Design review: a minibinder against Micromonospora flavin reductase

The starting design is a helical minibinder of 69 residues that lays its first two helices against a largely helical face of a flavin reductase from Micromonospora. All structures and effects described here come from computational prediction of the interface, and none is a measurement.

Target sequence: MSALVERLLSPPVNPGGRHQPARPSWDCQVCAGPWPCPAGRTELHGTFAGDKVGLSMHMGVVLHLAVHEISPDVDGQLFGRFVTWTR

Starting design: NILEKILEFLKLIKKFGPKTMAPMLDFIKDQLDDLSPEQQEAVDTAFDKVKEEGKVDEAIELIKKLKKQ

A model of the two together, with the target as the first chain:
């Protein structure tokens, strides 16, 4: 089983959303800018439907996937990009 | 159930390492509303054990005990 097949079988980081990150760049596959893009954030808020704690926890896990692929993280800018907007 | 979410989060910290997940603890704690005084004390203690001592298993057990009440 190739790594590509395993990636295709992994659940998406934006469950039910159209705006998914490309790996390893973490650019949005739809917008081509940095993910989570504004539309992706809107989708995630809708998916978690007012469960801000759950959304924050989800994005914390996503951040830790991204930090292994996005380099370097200058002064914690990735925490703001991935997590802080979930408040 | 907020205690189940906290327990799931602590299990993720155990899996990925407290060093990499520790910044999330304060962010999550600041968003926890509507906890009873007993629940808040347990969450504060559990998160401090992780932050200050890296004792994720003890934090998990503390929250499990509270959830069973």
């Amino acid at each position: 089983m190739s790594a590509l097949v395993e990636r295709l079988l992994s659940p998406p980081v934006n469950p039910g959303g159209r705006h998914q990150p490309a790996r390893p760049s973490w650019d949005c596959q739809v917008c081509a800018g940095p993910w989570p893009c504004p539309a992706g954030r809107t989708e995630l808020h809708g998916t978690f439907a007012g469960d801000k704690v759950g959304l924050s926890m989800h994005m914390g896990v996503v951040l830790h996937l991204a930090v292994h692929e996005i380099s370097p993280d200058v002064d914690g800018q990735l925490f703001g990009r991935f997590v802080t907007w979930t408040r | 159930n907020i205690l189940e979410k906290i327990l799931e989060f602590l299990k993720l910290i155990k899996k990925f390492g407290p060093k990499t997940m520790a910044p999330m603890l304060d962010f999550i704690k600041d968003q926890l509303d509507d906890l009873s005084p007993e629940q808040q004390e347990a969450v504060d203690t559990a998160f401090d054990k992780v932050k200050e001592e890296g004792k994720v298993d003890e934090a998990i057990e503390l929250i499990k005990k509270l959830k069973k009440q």

On the binder's first helix, Ile2 touches target Val53, Lys5 forms a salt bridge with Asp51, Lys5 and Phe9 lie against Met57, and Leu12 meets Val61, as does Phe16 in the following loop. On the second helix, Thr20 touches target His64, Pro23 touches Phe79, and Met24 covers Gly60, Phe79 and Val83. Binder Phe27 sits among target Ser56, Phe79, Val83, Thr84 and Arg87. Further along, binder Ile28 and Leu32 meet Val53, and Gln31 hydrogen-bonds to Ser56.

Each step mutates the binder and is compared with the incumbent, the best design up to that point.

Step 1. Q31L replaces the second-helix glutamine that hydrogen-bonds to target Ser56. It would seem that the mutation leaves predicted affinity higher, and it is carried forward. Leu31 gives up the bond and rests against target Lys52, Val53 and Arg87. Covering the valine and the carbon stems of the two charged residues is probably worth more than a hydrogen bond that water could also supply.

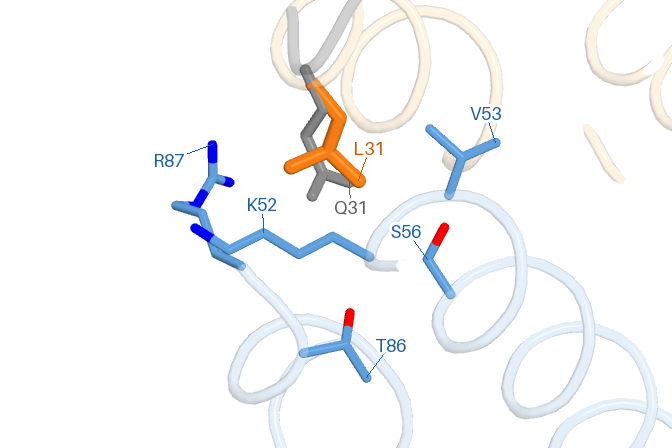
Q31L beside target Lys52, Val53, Ser56, Thr86 and Arg87, with the old side chain gray, the new one orange and the target's residues blue. Here and below, any dashes link polar atoms that lie close in one sampled model; the description keeps to bonds found in a majority of the models.

Step 2. I28Y enlarges a second-helix residue that only grazes target Val53, Ser56 and Met57. It seems that the mutation, placed in the incumbent, is strongly unfavorable to predicted binding. Tyr28 touches just Met57, and binder Met24 loses target Val83. The ring may be too bulky here, disturbing the fit one helical turn away.

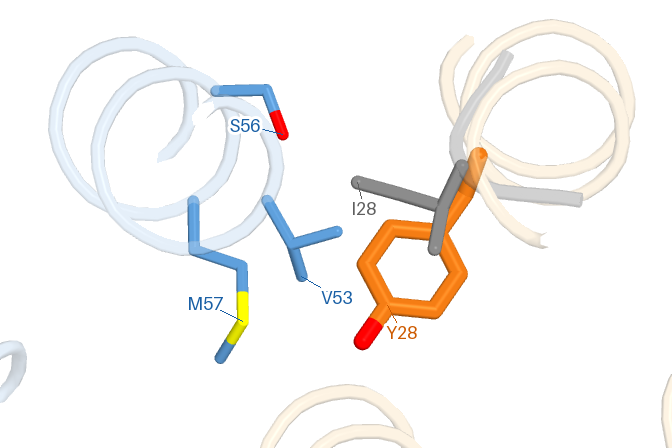
I28Y with target Val53, Ser56 and Met57.

Step 3. F16Y/F27L changes the loop phenylalanine, now against target Val61 and His64, and the second-helix phenylalanine among Ser56, Phe79, Val83, Thr84 and Arg87. Modelled against the target, the variant shows a large loss in affinity. Tyr16 keeps the same partners, while Leu27 retains only Val83. Leucine appears to underfill its site, though either mutation could contribute to the loss.

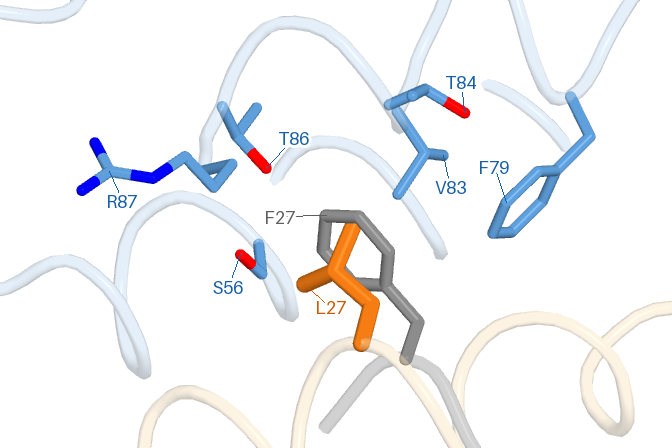
F27L with target Ser56, Phe79, Val83, Thr84, Thr86 and Arg87.

Step 4. F16L removes the loop's aromatic ring from target Val61 and His64. Predicted affinity would seem to stay about where it was, and the incumbent stands. Leu16 reaches both residues, so in this design a smaller nonpolar side chain can apparently do the same work.

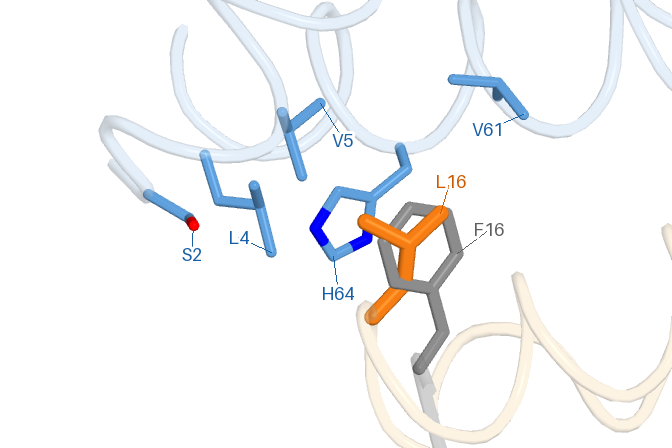
F16L with target Ser2, Leu4, Val5, Val61 and His64.

Step 5. F27E puts an acid in place of the ring lodged between target Ser56, Phe79, Val83, Thr84 and Arg87. The mutation seems highly unfavorable to computed binding. The model cannot place this binder with confidence, so no new contacts can be read. Even with Arg87 close by, a charge is probably a poor substitute for a ring against Phe79 and Val83.

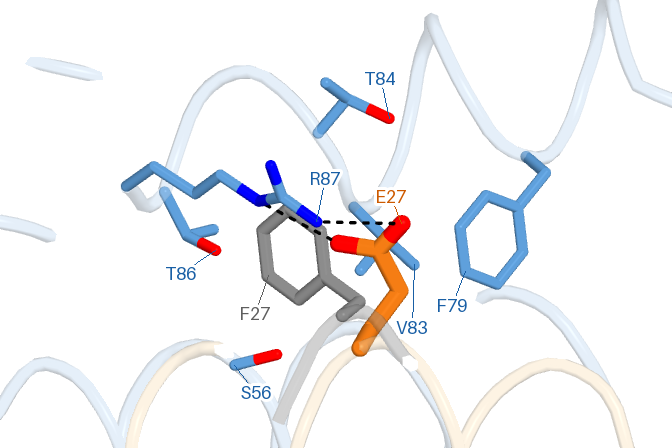
F27E with target Ser56, Phe79, Val83, Thr84, Thr86 and Arg87.

Step 6. K15R/P23V alters a first-helix lysine with no consistent target partner and the second-helix proline on target Phe79. The variant shows essentially no change in predicted affinity and is set aside. Arg15 brushes His64, and Val23 keeps Phe79. Elsewhere, binder Phe16 gains target Gly60 while Leu12 loses Val61 and Thr20 loses His64, and such small shifts may simply cancel.

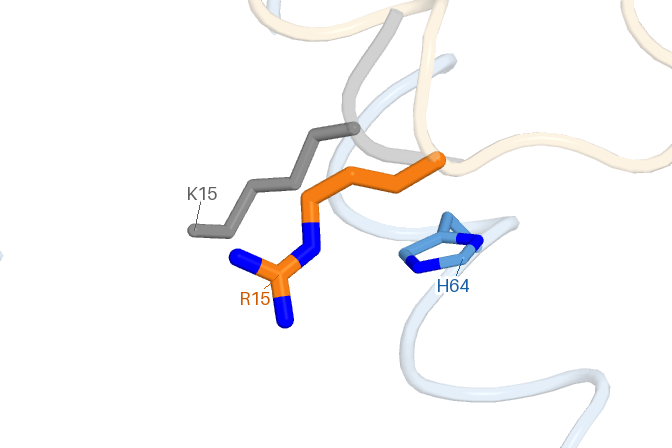
K15R near target His64, with the old binder laid onto the new pose.

Step 7. K5W/L31Q replaces the first-helix lysine that pairs with target Asp51 and touches Val53, along with the leucine against Lys52, Val53 and Arg87. It would seem that the pair leaves predicted affinity much lower. Trp5 lies on Gly54 and Met57 without the salt bridge, and Gln31 returns to its hydrogen bond with Ser56. Undoing step 1 likely explains part of the drop, and the lost charge pair may add to it.

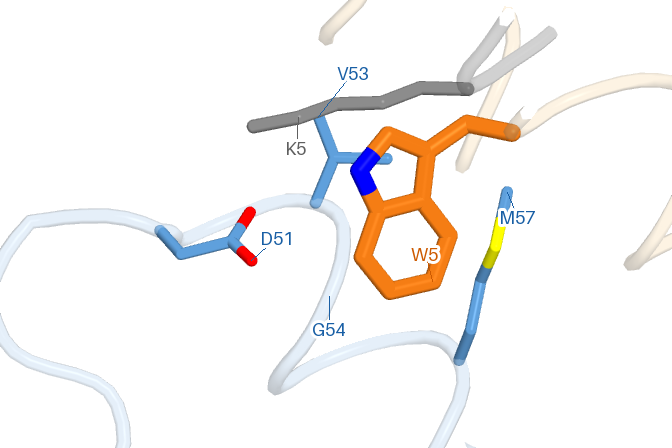
K5W with target Asp51, Val53, Gly54 and Met57.

Step 8. P23R/A42E changes the proline on target Phe79 and a third-helix alanine with no regular target contact. Placed in the incumbent, the pair seems favorable to predicted binding, and both mutations are kept. Arg23 still lies on Phe79, and Glu42 makes no lasting contact. Binder Ile2 regains target Val53, Lys5 moves from Val53 to Met57, and Phe16 picks up Gly60, while Leu12 loses Val61 and Thr20 loses His64. Similar shifts brought nothing in step 6, so the contacts do not explain the gain, and neither mutation can take sole credit.

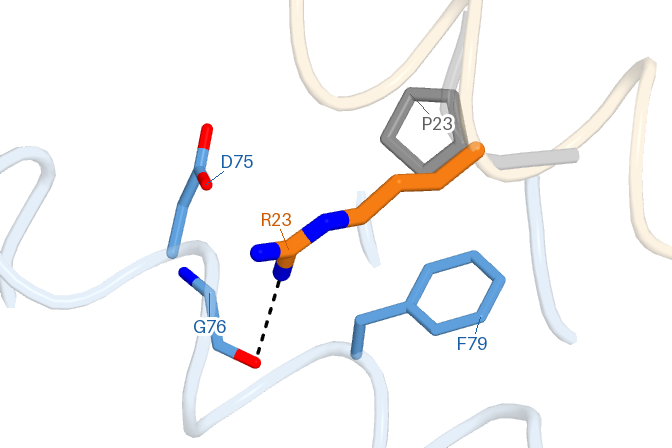
P23R with target Asp75, Gly76 and Phe79.

Step 9. F27Q offers a neutral polar side chain where the ring meets target Ser56, Phe79, Val83, Thr84 and Arg87. The computed result is a loss in affinity. Gln27 hydrogen-bonds to Ser56, Thr86, Arg87 and the backbone of Val83, and still leans on Val83 and Arg87, but it leaves Phe79 and Thr84. These bonds must be paid for by shedding water, and they apparently do not make up for the ring's broad nonpolar surface.

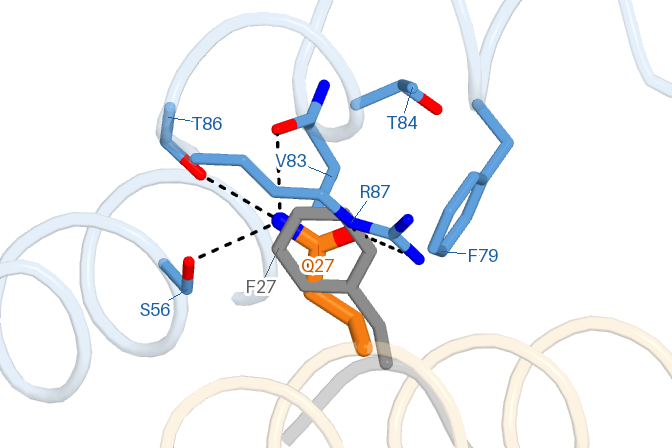
F27Q with target Ser56, Phe79, Val83, Thr84, Thr86 and Arg87.

Step 10. K5A/L31K shortens the lysine that pairs with target Asp51 and touches Met57, and replaces the leucine against Lys52, Val53 and Arg87. This would seem to leave modelled affinity far lower. Ala5 keeps only Met57. Lys31 touches Lys52, Val53 and Ser56 and hydrogen-bonds to the backbone of Thr86. The missing salt bridge and a positive charge near target Lys52 and Arg87 are both plausible causes.

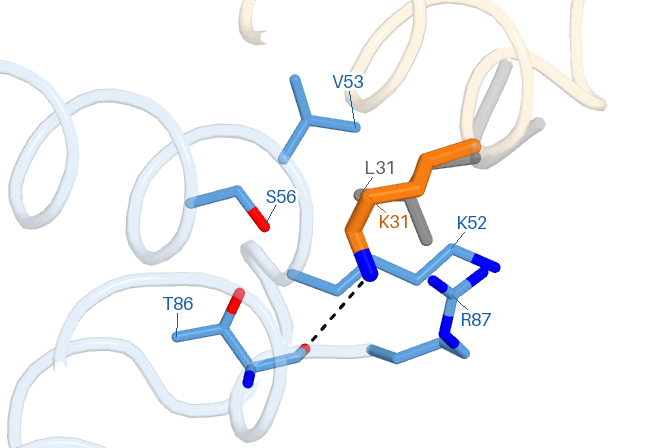
L31K with target Lys52, Val53, Ser56, Thr86 and Arg87.

Step 11. M24I/F27Y changes the second-helix methionine over target Gly60, Phe79 and Val83, and the ring among Ser56, Phe79, Val83, Thr84 and Arg87. The pair seems inconsequential for predicted binding and is not adopted. Ile24 keeps the methionine's partners and adds Met57. Tyr27 keeps the phenylalanine's and adds a hydrogen bond to the backbone of Thr84. Preserving nonpolar bulk at 24 and a ring at 27 probably accounts for the tolerance.

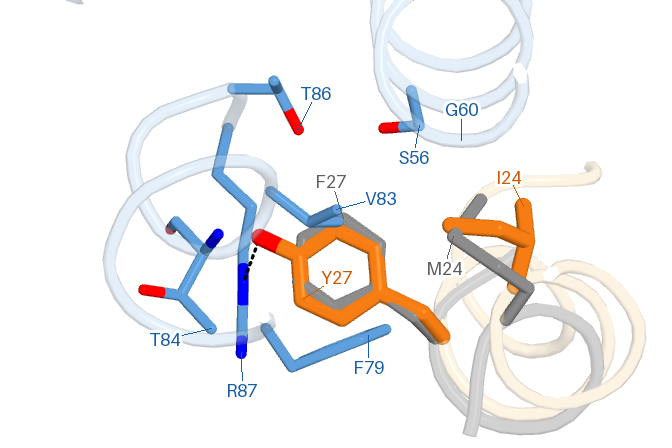
M24I/F27Y with target Ser56, Gly60, Phe79, Val83, Thr84, Thr86 and Arg87.

Step 12. F16L returns in the current incumbent, where the loop ring touches target Gly60 and His64. This time the variant shows a loss in predicted affinity. Leu16 holds only His64, and a new backbone hydrogen bond between binder Lys15 and that histidine does not compensate. In step 4 the ring had no Gly60 contact to lose, which may explain the difference.

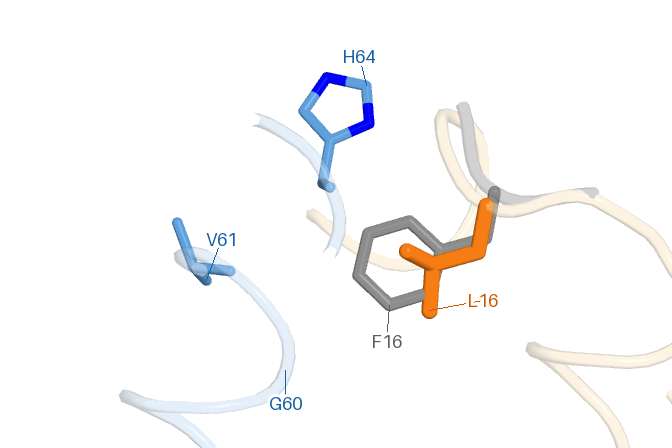
F16L with target Gly60, Val61 and His64.

Step 13. F16A cuts the same ring on target Gly60 and His64 back to a methyl group. It would seem that expected affinity is left lower. Ala16 touches only His64, while binder Leu12 regains Val61 and Leu31 loses Lys52. Glycine has no side chain, so a partner must reach in to cover it, and alanine is probably too short.

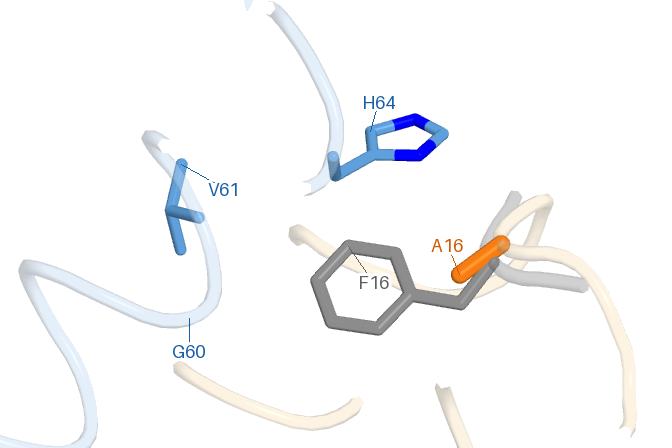
F16A with target Gly60, Val61 and His64.

Step 14. F16Y, now on its own, adds a hydroxyl to the ring against target Gly60 and His64. The mutation seems very unfavorable to predicted binding. Tyr16 meets Val61 and His64 but leaves Gly60, and binder Lys5 and Ile28 both lose Met57. The hydroxyl may fit poorly and shift the whole binder. This also cautions against blaming step 3 on Leu27 alone.

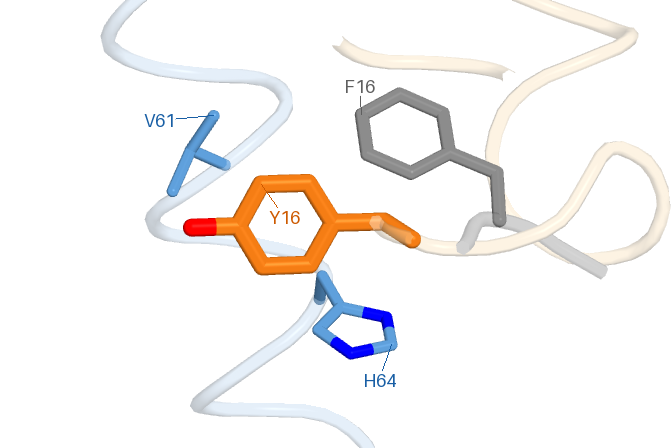
F16Y with target Val61 and His64, the old binder laid onto the new pose.

Step 15. M21F puts a ring at a second-helix position that has no persistent target contact. The variant shows no real change in computed affinity, and the incumbent stays. Phe21 reaches target Gly60, Val61 and His64, while binder Phe16 loses Gly60. The new ring seems mainly to share a patch that was already covered.

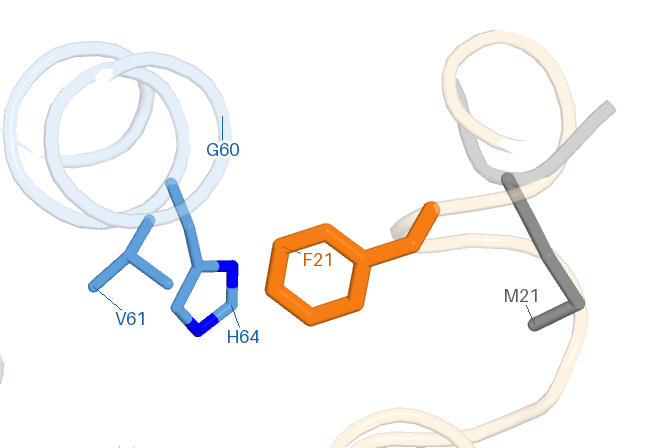
M21F with target Gly60, Val61 and His64.

Step 16. L12V shortens a first-helix residue that only skims target Val61. It would seem that the mutation leaves predicted affinity higher, and it joins the incumbent. Val12 touches Val61 just as lightly, so its contacts do not explain the gain. A smaller side chain might let its neighbors settle more comfortably.

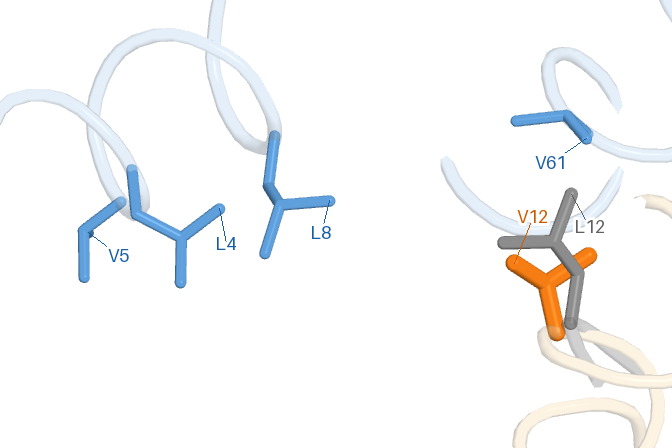
L12V with target Leu4, Val5, Leu8 and Val61.

Step 17. I6W/T20R enlarges two lightly engaged residues, first-helix Ile6 near target Met57 and second-helix Thr20 near Leu63. Together they seem strongly unfavorable to modelled binding. Trp6 lies against Val53 and Met57, and Arg20 against Leu63 and Val67. However, binder Ile2 loses Val53, and Lys5 loses both Met57 and its salt bridge with Asp51. The added bulk may lever the first helix away, though the two mutations cannot be separated.

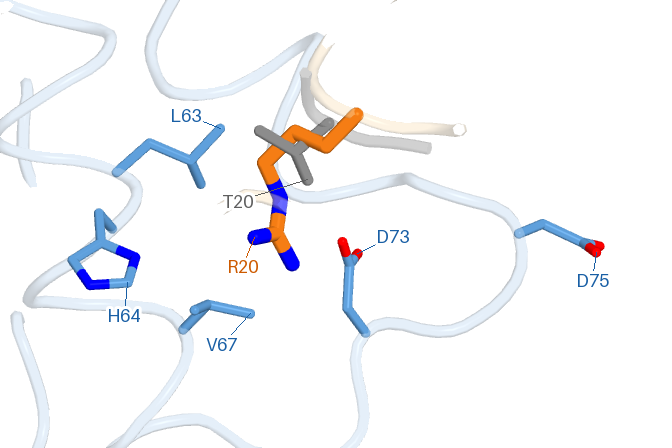
T20R with target Leu63, His64, Val67, Asp73 and Asp75.

Step 18. F16L is applied alongside Val12, with the loop ring now spanning target Gly60, Val61 and His64. The predicted outcome is a loss in affinity. Leu16 keeps Val61 and His64 but misses Gly60. As in step 12, leucine appears to fall short in a design where phenylalanine reaches the glycine.

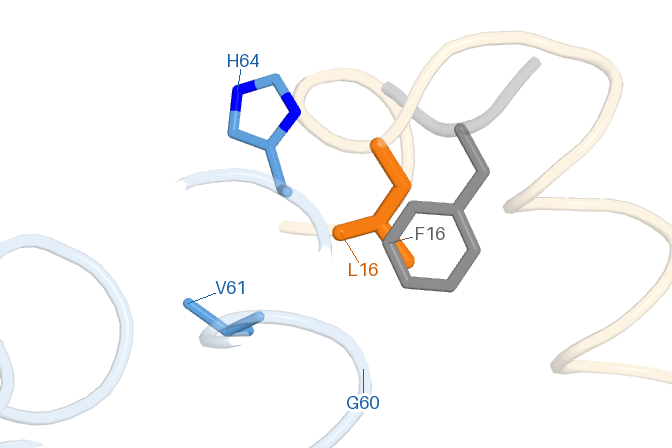
F16L with target Gly60, Val61 and His64.

Step 19. F27Q again replaces the ring among target Ser56, Phe79, Val83, Thr84 and Arg87, now in the Val12 incumbent. It would seem to leave predicted affinity much lower. Gln27 forms the same hydrogen bonds as in step 9 and again gives up Phe79 and Thr84. The repeat supports a preference for a ring here, although the contacts do not show why the penalty is larger.

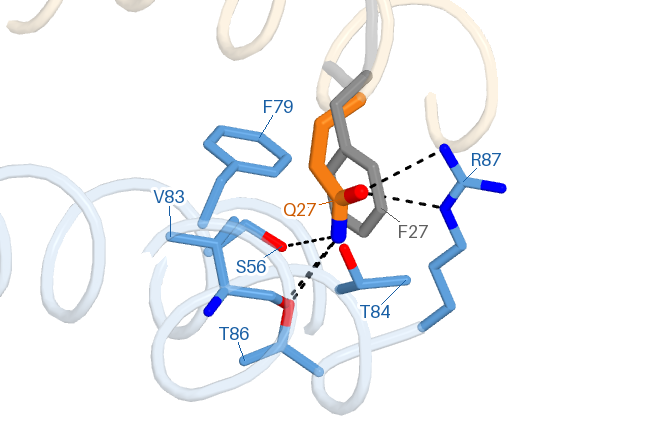
F27Q with target Ser56, Phe79, Val83, Thr84, Thr86 and Arg87.

The best design overall is the incumbent from step 16, carrying L12V/P23R/Q31L/A42E. It is predicted to bind far better than the starting design, and its interface is modelled with confidence.

Final design: NILEKILEFLKVIKKFGPKTMARMLDFIKDLLDDLSPEQQEEVDTAFDKVKEEGKVDEAIELIKKLKKQ

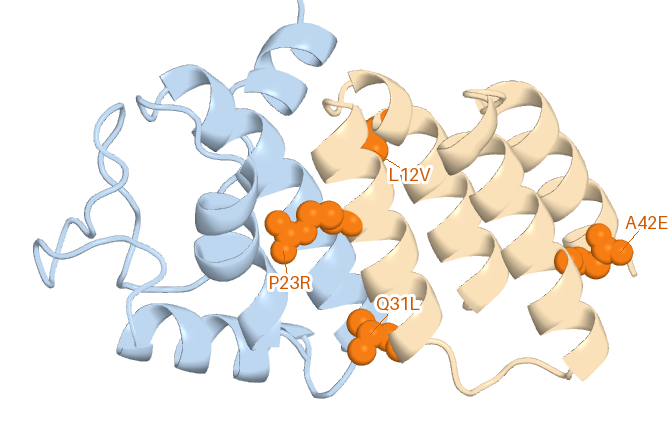
The final complex, with the target pale blue, the binder pale orange and the side chains that differ from the start as orange spheres.

Against this target, the predictions favor a mostly nonpolar interface built around two binder rings. Position 27 wants an aromatic side chain between target Ser56, Phe79, Val83, Thr84 and Arg87. Phenylalanine serves, and tyrosine is tolerated in the company of Ile24. Position 16 is best left as phenylalanine over target Gly60, Val61 and His64. Between the rings, binder Met24 covers Gly60, Phe79 and Val83.

The predictions also favor leucine at binder position 31 against target Lys52, Val53 and Arg87, isoleucine over tyrosine at 28 beside Met57, and valine over leucine at 12. Binder Arg23 and Glu42 are supported only as a pair. Lys5 is worth keeping for its salt bridge with target Asp51, since every variant lacking that bridge is predicted to bind much worse, although each carries another mutation too.

The changes to avoid, on these predictions, are polar or charged replacements for the ring at 27, a hydroxyl or a smaller side chain at 16, and extra bulk at 28 or at 6 and 20 together. New hydrogen bonds are a poor trade here when they cost nonpolar contact.